Learning from Edits to a Minibinder for an Allene Oxide Cyclase Barrel-Like Domain

The target is the allene oxide cyclase barrel-like domain-containing protein from Actinomycetes.

Target sequence: MAEDKVMKFVAKPINREVFKNGSSETNIGDRSLFTHALFRDGEEVGFDGGACTVVRIEDDGRYYILCNVSMMLPEGTIAFQTFVEEVFPPPPFYAAITGGTGEYRGISGEMHIDPASPDTHYYTLYLD

Starting binder sequence: MTEEELKERIEELEEAREIAEAARKEAQAAGDTESTRVLRNAELNLYKDWSFAVGMLERVQAQ

Predicted structure:
């Protein structure tokens, strides 16, 4: 078996915008748009941008989001997607690496995201 | 906002979140789905405001 490749980043939120579809309550189609600064070994190397959309809501107010994010790095881009219940404080979760460009062409695997604090998220990419 | 104003805002939001959480848990235990939904939404909005304020405070402190 080939050795696993691991990449690590620290993501720090830059901005977040929320778009509500109607009332102040959570609604299907509500969307958040966001970007993060990305750090590798303590050096800022790029940023990501993404969106999460509310796609399912339960009668008791639990709701699920579909999120897509793309990382812009010097070597190319890496995209990932996840589908999760949005809860707080947010637990760690996994996303699927959906593709990449440039030096990341053909990238595959999964990604662990630990939203450890409001200002600091840890990305660990487990590559095939 | 100043660092002191952000700290005060964060404390206010933390207290409000605790109150909303307690109220939501009571509604949930009583099987009151409507109140649970409303209070869960309140908890979430307070968390989002809290998260934004904490992020801003960290940026101010890093300067």
């Amino acid at each position: 078996m080939a050795e696993d490749k691991v990449m690590k980043f620290v993501a720090k939120p830059i901005n977040r915008e929320v778009f509500k579809n109607g009332s102040s309550e959570t609604n299907i189609g509500d969307r958040s748009l966001f970007t993060h600064a990305l750090f590798r070994d303590g050096e800022e190397v790029g940023f990501d941008g993404g969106a999460c959309t509310v796609v399912r809501i339960e009668d008791d107010g639990r709701y699920y989001i579909l999120c897509n994010v793309s990382m812009m790095l010097p070597e190319g881009t890496i995209a990932f997607q996840t589908f999760v219940e949005e809860v707080f404080p947010p637990p760690p979760f996994y996303a699927a690496i959906t593709g990449g460009t440039g030096e990341y062409r053909g990238i595959s695997g999964e990604m662990h995201i630990d939203p450890a604090s409001p200002d600091t998220h840890y990305y660990t990419l487990y590559l095939d | 906002m100043t660092e002191e104003e952000l700290k005060e805002r964060i404390e206010e939001l933390e207290e409000a979140r605790e109150i909303a959480e307690a109220a939501r848990k009571e509604a949930q235990a009583a099987g009151d789905t409507e109140s649970t939904r409303v209070l869960r939404n309140a908890e979430l909005n307070l968390y989002k405001d809290w998260s934004f304020a904490v992020g801003m405070l960290e940026r101010v402190q890093a300067q």

Structures and effects alike are computed: a score from a structure prediction model, not a laboratory test, decides every outcome below.

The first mutant takes the starting design as the reference and makes one edit in the binder's helix 2, E43L, trading an acidic side chain for a greasy one. What happens to predicted binding?

Result: Predicted binding is reduced, and the starting design stays the reference. Neither the old Glu43 nor the new Leu43 is placed reliably against the target, so no contact explains the drop.

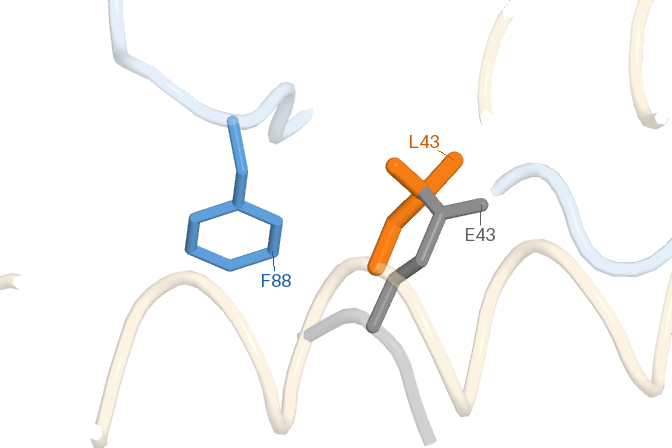
Close-up of E43L near target Phe88, with the old side chain in gray, the new one in orange and the target's residues in blue. Here and below, any dashes link polar atoms that lie close in one sampled model; the discussion ignores those that don't recur across predictions.

The next mutant carries R17Y, in the binder's helix 1. A long, positively charged side chain becomes an aromatic one. Does the score move?

Result: Predicted binding is unchanged, and the reference is kept. Here too the model gives no dependable placement for either side chain, so the contacts cannot say whether anything is gained or lost at position 17.

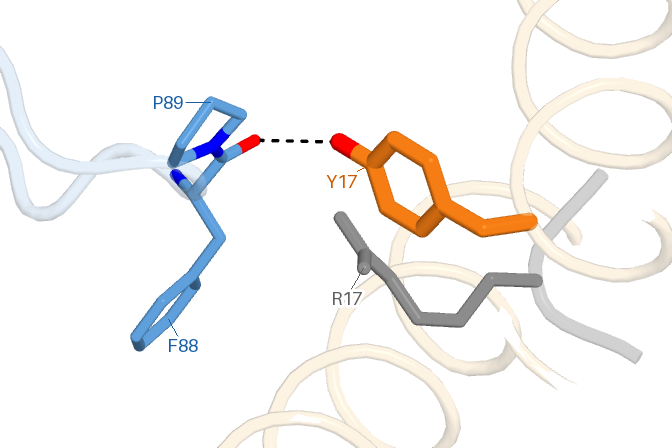
Close-up of R17Y, with target Phe88 and Pro89.

Now consider G55V in helix 2, which puts a small greasy side chain where the reference has none. Is the mutant superior or inferior?

Result: It is superior by the score and becomes the new reference. Gly55 has no reliable placement, whereas Val55 rests against the target's Pro118 and Asp119. A likely reason is that valine offers a nonpolar surface to Pro118 that glycine lacks.

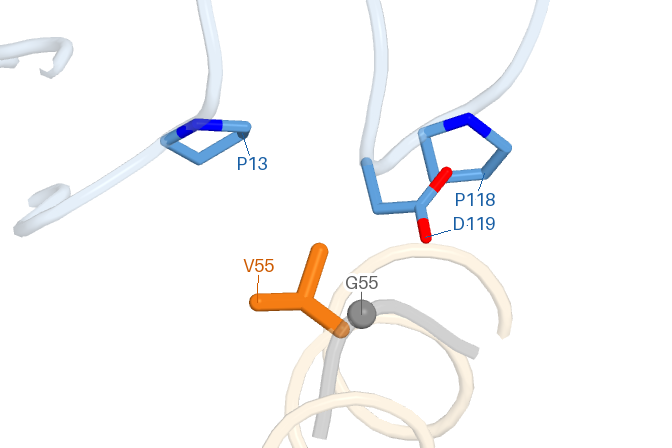
Close-up of G55V, with target Pro13, Pro118 and Asp119.

Two edits in helix 2 come together next: R40Y, which swaps a positive charge for an aromatic ring, and E58K, which reverses a charge. How does the pair fare against the reference with Val55?

Result: The pair is predicted to diminish binding, so the reference stands. In it, Arg40 forms a salt bridge with the target's Asp60, hydrogen-bonds to that residue's backbone and lies against Gly61 and Arg62. Glu58 touches Asp119 despite their like charges. Neither replacement is placed with confidence. Losing the positive partner of Asp60 may be part of the cost, but the two edits cannot be separated.

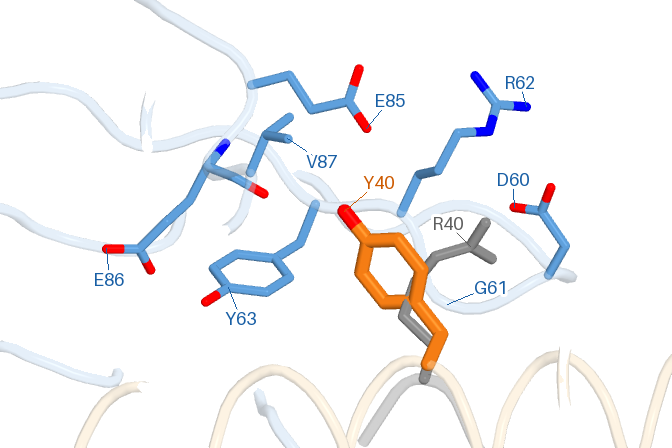
Close-up of R40Y, laid onto the earlier design's pose, with target Asp60, Gly61, Arg62, Tyr63, Glu85, Glu86 and Val87.

Another pair in helix 2 follows. N41Q lengthens an amide side chain, and L44K replaces a greasy side chain with a long, positively charged one. Which way does the score go?

Result: Predicted binding is greatly improved, and both edits are carried forward. Gln41 repeats what Asn41 does: contact with the target's Glu25 and hydrogen bonds to Thr26, one of them to its backbone. Lys44 keeps Leu44's contact with Tyr63 and Phe88 and adds hydrogen bonds to Thr26 and Tyr63. Elsewhere, the binder's Lys48 gains contact with Phe88, while Val55 loses Asp119 and Arg59 loses a hydrogen bond to the backbone of Pro13. Lysine plausibly helps by pairing a long carbon chain with a polar end, though the edits are tested only together.

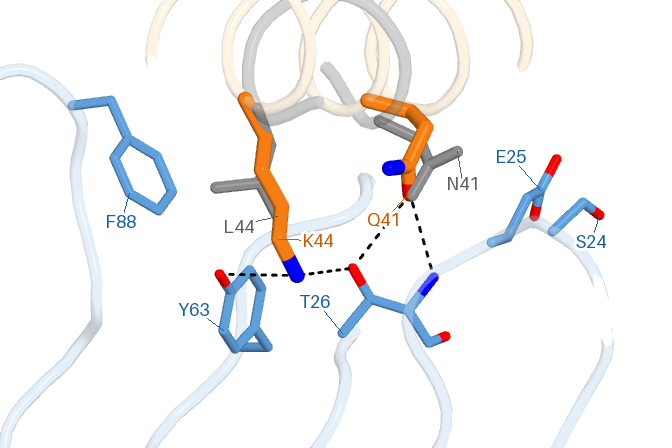
Close-up of N41Q and L44K, with target Ser24, Glu25, Thr26, Tyr63 and Phe88.

With Gln41 and Lys44 now in the reference, a single edit, R37H, replaces arginine in helix 2 with the shorter histidine. Is that an even trade?

Result: No, predicted binding is reduced, and Arg37 is retained. Arg37 makes a salt bridge with the target's Glu25 and touches Asp60 and Gly61. His37 keeps the latter two contacts, and hydrogen bonds appear to the backbone of Asp59 and, from the binder's own backbone, to Asp60. The lost salt bridge is the likeliest reason, since the new hydrogen bonds do not make up for it in the score.

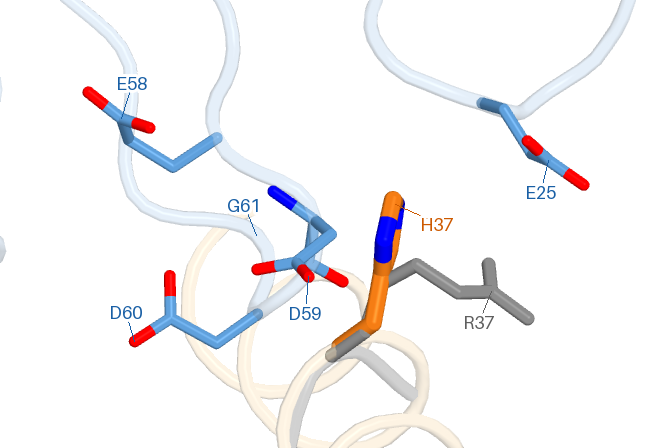
Close-up of R37H, with target Glu25, Glu58, Asp59, Asp60 and Gly61.

What if position 41 turns acidic while position 44 keeps its positive charge in a different form? This mutant joins Q41D and K44R.

Result: It is far inferior by the score, and the reference is unchanged. Asp41 scarcely meets Glu25 and Thr26 and loses Gln41's hydrogen bonds. Arg44 still lies against Tyr63 and Phe88, but exchanges lysine's hydrogen bonds to Thr26 and Tyr63 for one to the backbone of Gly61. An acidic residue beside the target's Glu25 probably meets repulsion, though the share of each edit is unknown.

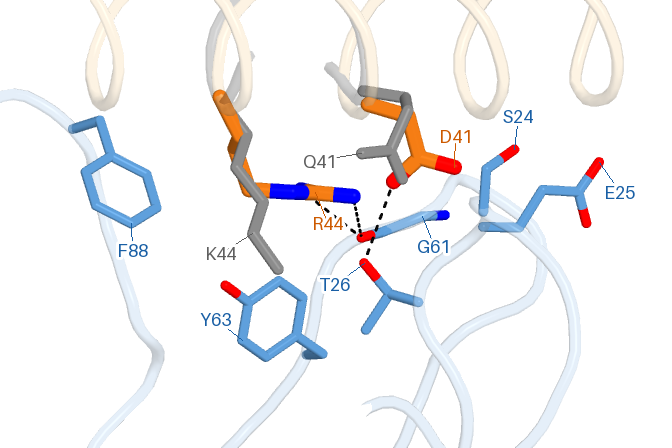
Close-up of Q41D and K44R, with target Ser24, Glu25, Thr26, Gly61, Tyr63 and Phe88.

Position 41 returns with a greasy side chain in Q41L, joined by S51E, which introduces a negative charge further along helix 2. Can the design absorb both?

Result: Predicted binding is unchanged, and the reference is kept. Leu41 retains contact with Glu25 but gives up both hydrogen bonds to Thr26, while Glu51 touches Pro118 just as Ser51 does. Those hydrogen bonds may matter little to the score, or S51E may offset their loss; the pair cannot tell.

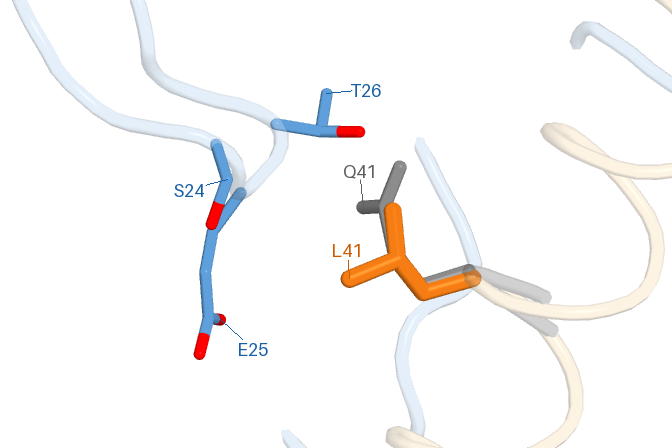
Close-up of Q41L, with target Ser24, Glu25 and Thr26.

K44N and Y47Q now put amide side chains at two helix 2 positions, replacing a lysine and a tyrosine. Do amides serve as well?

Result: Predicted binding is greatly reduced, and both edits are dropped. Asn44 reaches only Phe88, losing contact with Tyr63 and the hydrogen bonds to Thr26 and Tyr63. Gln47 still meets Phe88 and Pro89 but not Pro90, which Tyr47 also covers. The binder's Lys48 no longer sits near the like-charged Arg16, yet this brings no rescue. The shorter Asn44 and the loss of an aromatic ring at 47 are both plausible causes.

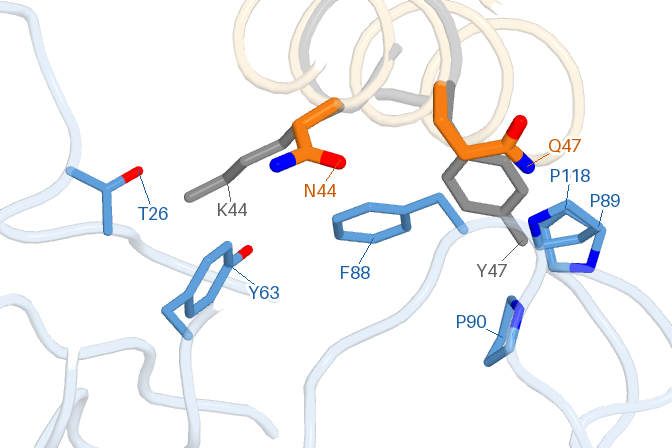
Close-up of K44N and Y47Q, with target Thr26, Tyr63, Phe88, Pro89, Pro90 and Pro118.

Y47I tries a greasy but nonaromatic side chain, and R59D reverses a charge near the end of helix 2. What do they do together?

Result: The mutant is predicted to diminish binding strongly, and the reference stays. Tyr47's contacts with Phe88, Pro89 and Pro90 have no dependable counterpart for Ile47. Arg59 only grazes Ile14 to begin with, and Asp59 is not placed reliably. Loss of the aromatic ring may contribute, but R59D is not ruled out.

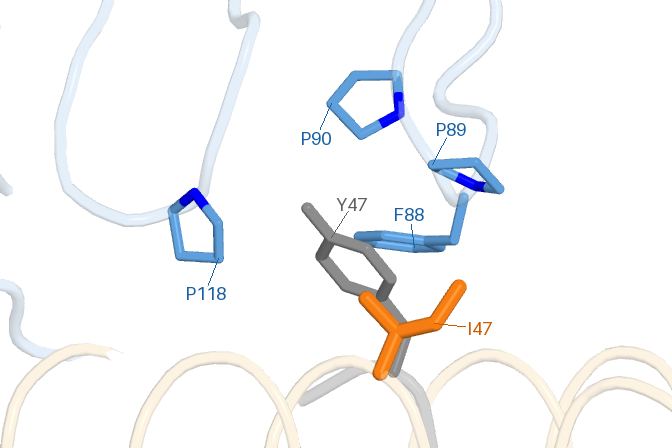
Close-up of Y47I, with target Phe88, Pro89, Pro90 and Pro118.

R40K keeps a positive charge at position 40, while V55S makes position 55 small and polar. Is keeping the charge enough?

Result: Not in this pair: predicted binding is far lower, and neither edit is kept. Lys40 still touches Gly61 and Arg62 but loses both the salt bridge and the backbone hydrogen bond to Asp60. Ser55 trades contact with Pro118 for a hydrogen bond to Asp119, and the binder's Thr33 loses contact with Asp59. The missing link to Asp60 is a reasonable suspect, alongside the loss of valine's nonpolar surface.

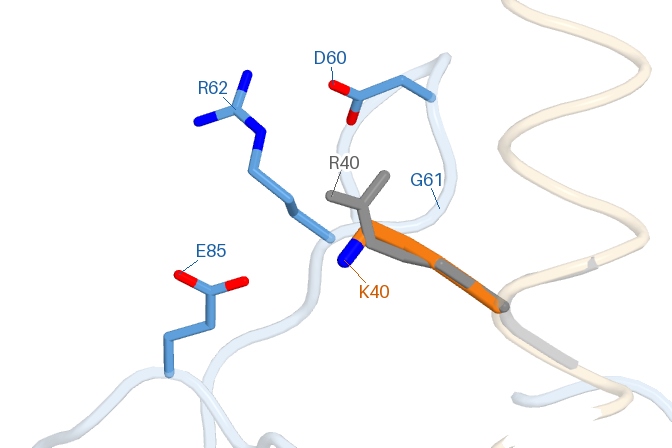
Close-up of R40K, with target Asp60, Gly61, Arg62 and Glu85.

The next mutant places two acids side by side in helix 2, through R40E and Q41D. How does this stretch of the target receive them?

Result: Poorly, with predicted binding greatly reduced and the reference retained. The contacts of Arg40 with Asp60, Gly61 and Arg62, and those of Gln41 with Glu25 and Thr26, give way to side chains without a reliable placement. Acidic residues facing the target's Asp60 and Glu25 would be expected to repel.

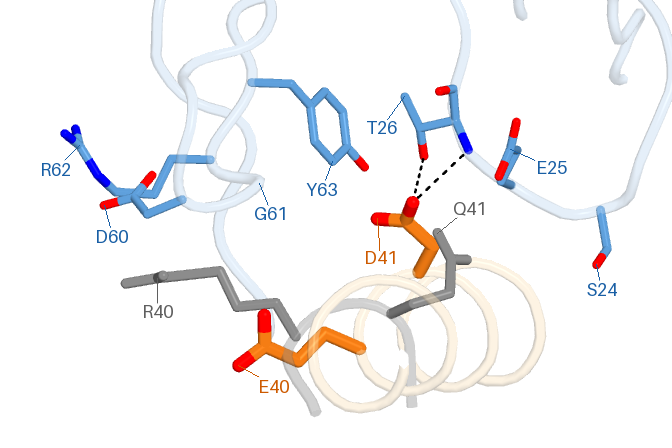
Close-up of R40E and Q41D, with target Ser24, Glu25, Thr26, Asp60, Gly61, Arg62 and Tyr63.

K44F and Y47W make positions 44 and 47 both large and aromatic. Does more ring surface near Phe88 help?

Result: The mutant is far inferior by the score, so Lys44 and Tyr47 remain. Phe44 touches Phe88 but loses Tyr63 and both hydrogen bonds. Trp47 meets the same Phe88, Pro89 and Pro90 as Tyr47, while Lys48 loses Phe88. A likely factor is that phenylalanine's side chain cannot hydrogen-bond as lysine's does, although Y47W is not cleared.

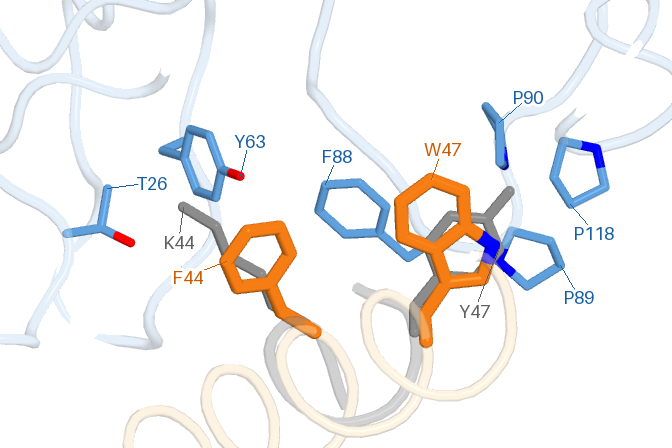
Close-up of K44F and Y47W, with target Thr26, Tyr63, Phe88, Pro89, Pro90 and Pro118.

T33I turns a small polar residue greasy at the start of helix 2, and W50Y exchanges one aromatic residue for another. What is the combined effect?

Result: The pair is predicted to boost binding, and the mutant becomes the new reference. Ile33 meets the same Asp59 and Asp60 as Thr33, and Tyr50 the same Pro118 as Trp50. The listed contacts therefore do not explain the gain, nor which edit brings it.

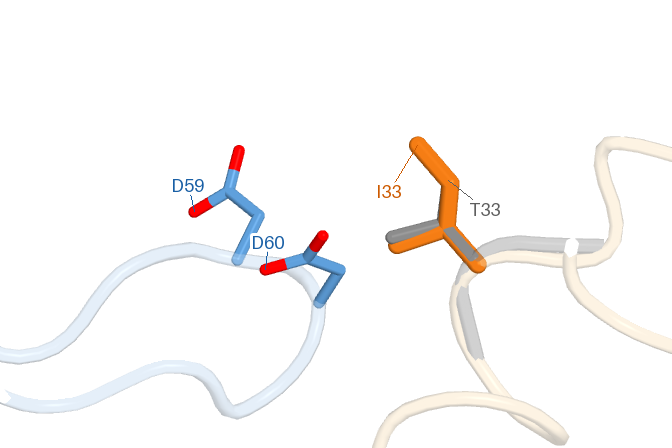
Close-up of T33I, with target Asp59 and Asp60.

Against this reference with Ile33 and Tyr50, R40Q removes a charge and K44R retains one. Does the interface hold?

Result: Predicted binding is greatly reduced, and the reference survives. Gln40 hardly meets Asp60, Gly61 and Arg62, losing the salt bridge and backbone hydrogen bond to Asp60. Arg44 again swaps hydrogen bonds to Thr26 and Tyr63 for one to the backbone of Gly61. Nearby, Ile33 loses Asp59, and Gln41 loses Glu25 and its hydrogen bond to the backbone of Thr26. Uncharged glutamine cannot form a salt bridge with Asp60, which probably counts against it.

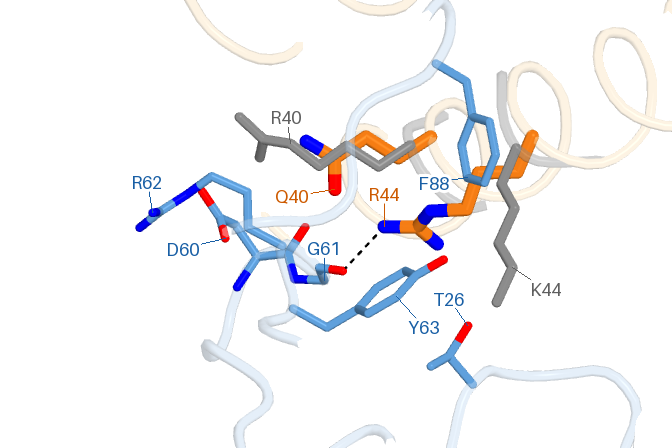
Close-up of R40Q and K44R, with target Thr26, Asp60, Gly61, Arg62, Tyr63 and Phe88.

R37G and R40Y remove two positive charges from helix 2, leaving no side chain at one position and an aromatic ring at the other. Can new contacts compensate?

Result: Not by the score: predicted binding is reduced, and both arginines stay. Gly37 keeps only a backbone-to-backbone hydrogen bond with Asp60. Tyr40 gains ground, touching Gly61, Arg62, Tyr63 and Phe88 and hydrogen-bonding to the backbone of Glu86, and the binder's Arg17 hydrogen-bonds to the backbone of Phe88. However, Gln41 loses its hydrogen bonds to Thr26, as does Lys44. Losing both salt bridges, to Glu25 and Asp60, is the plainest likely cost.

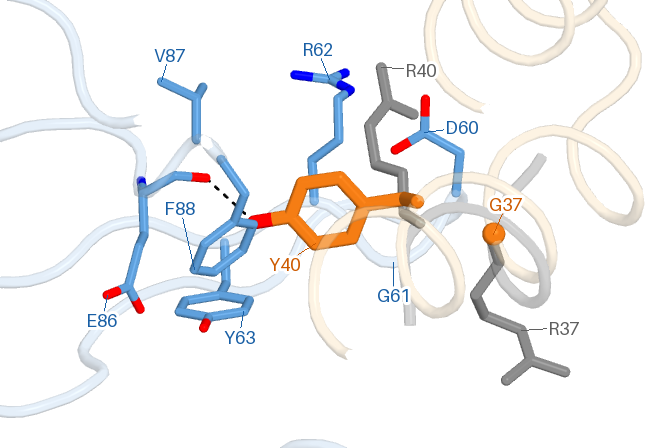
Close-up of R37G and R40Y, with target Asp60, Gly61, Arg62, Tyr63, Glu86, Val87 and Phe88.

The overall best is therefore the reference carrying T33I, N41Q, L44K, W50Y and G55V, predicted to be far superior to the starting design.

Final binder sequence: MTEEELKERIEELEEAREIAEAARKEAQAAGDIESTRVLRQAEKNLYKDYSFAVVMLERVQAQ

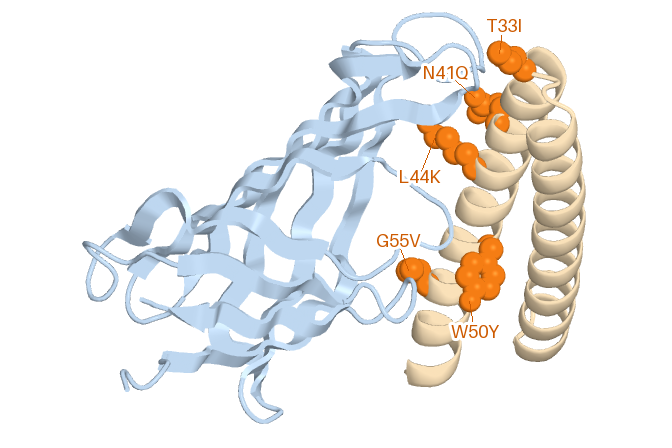
The whole final complex, with the target in pale blue, the binder in pale orange and the side chains that differ from the start as orange spheres.

What does this target want from a binder? The predictions favor a helix 2 that matches charge at one end and offers nonpolar surface at the other. Arginine suits position 37, facing Glu25, and position 40, facing Asp60; every replacement tried at either scores lower, though those at 40 always come with a second edit. Position 41 accepts glutamine, and perhaps leucine, but aspartate appears only in much weaker mutants, so acids near Glu25 are best avoided. Position 44 favors lysine, which joins contact with Tyr63 and Phe88 to hydrogen bonding, and position 47 favors tyrosine against Phe88, Pro89 and Pro90; their alternatives all fail in pairs, so individual blame stays uncertain. At position 55, valine beats glycine on its own, consistent with a need for nonpolar surface by Pro118. Isoleucine at 33 and tyrosine at 50 are favored only as a pair, for reasons the contacts leave open.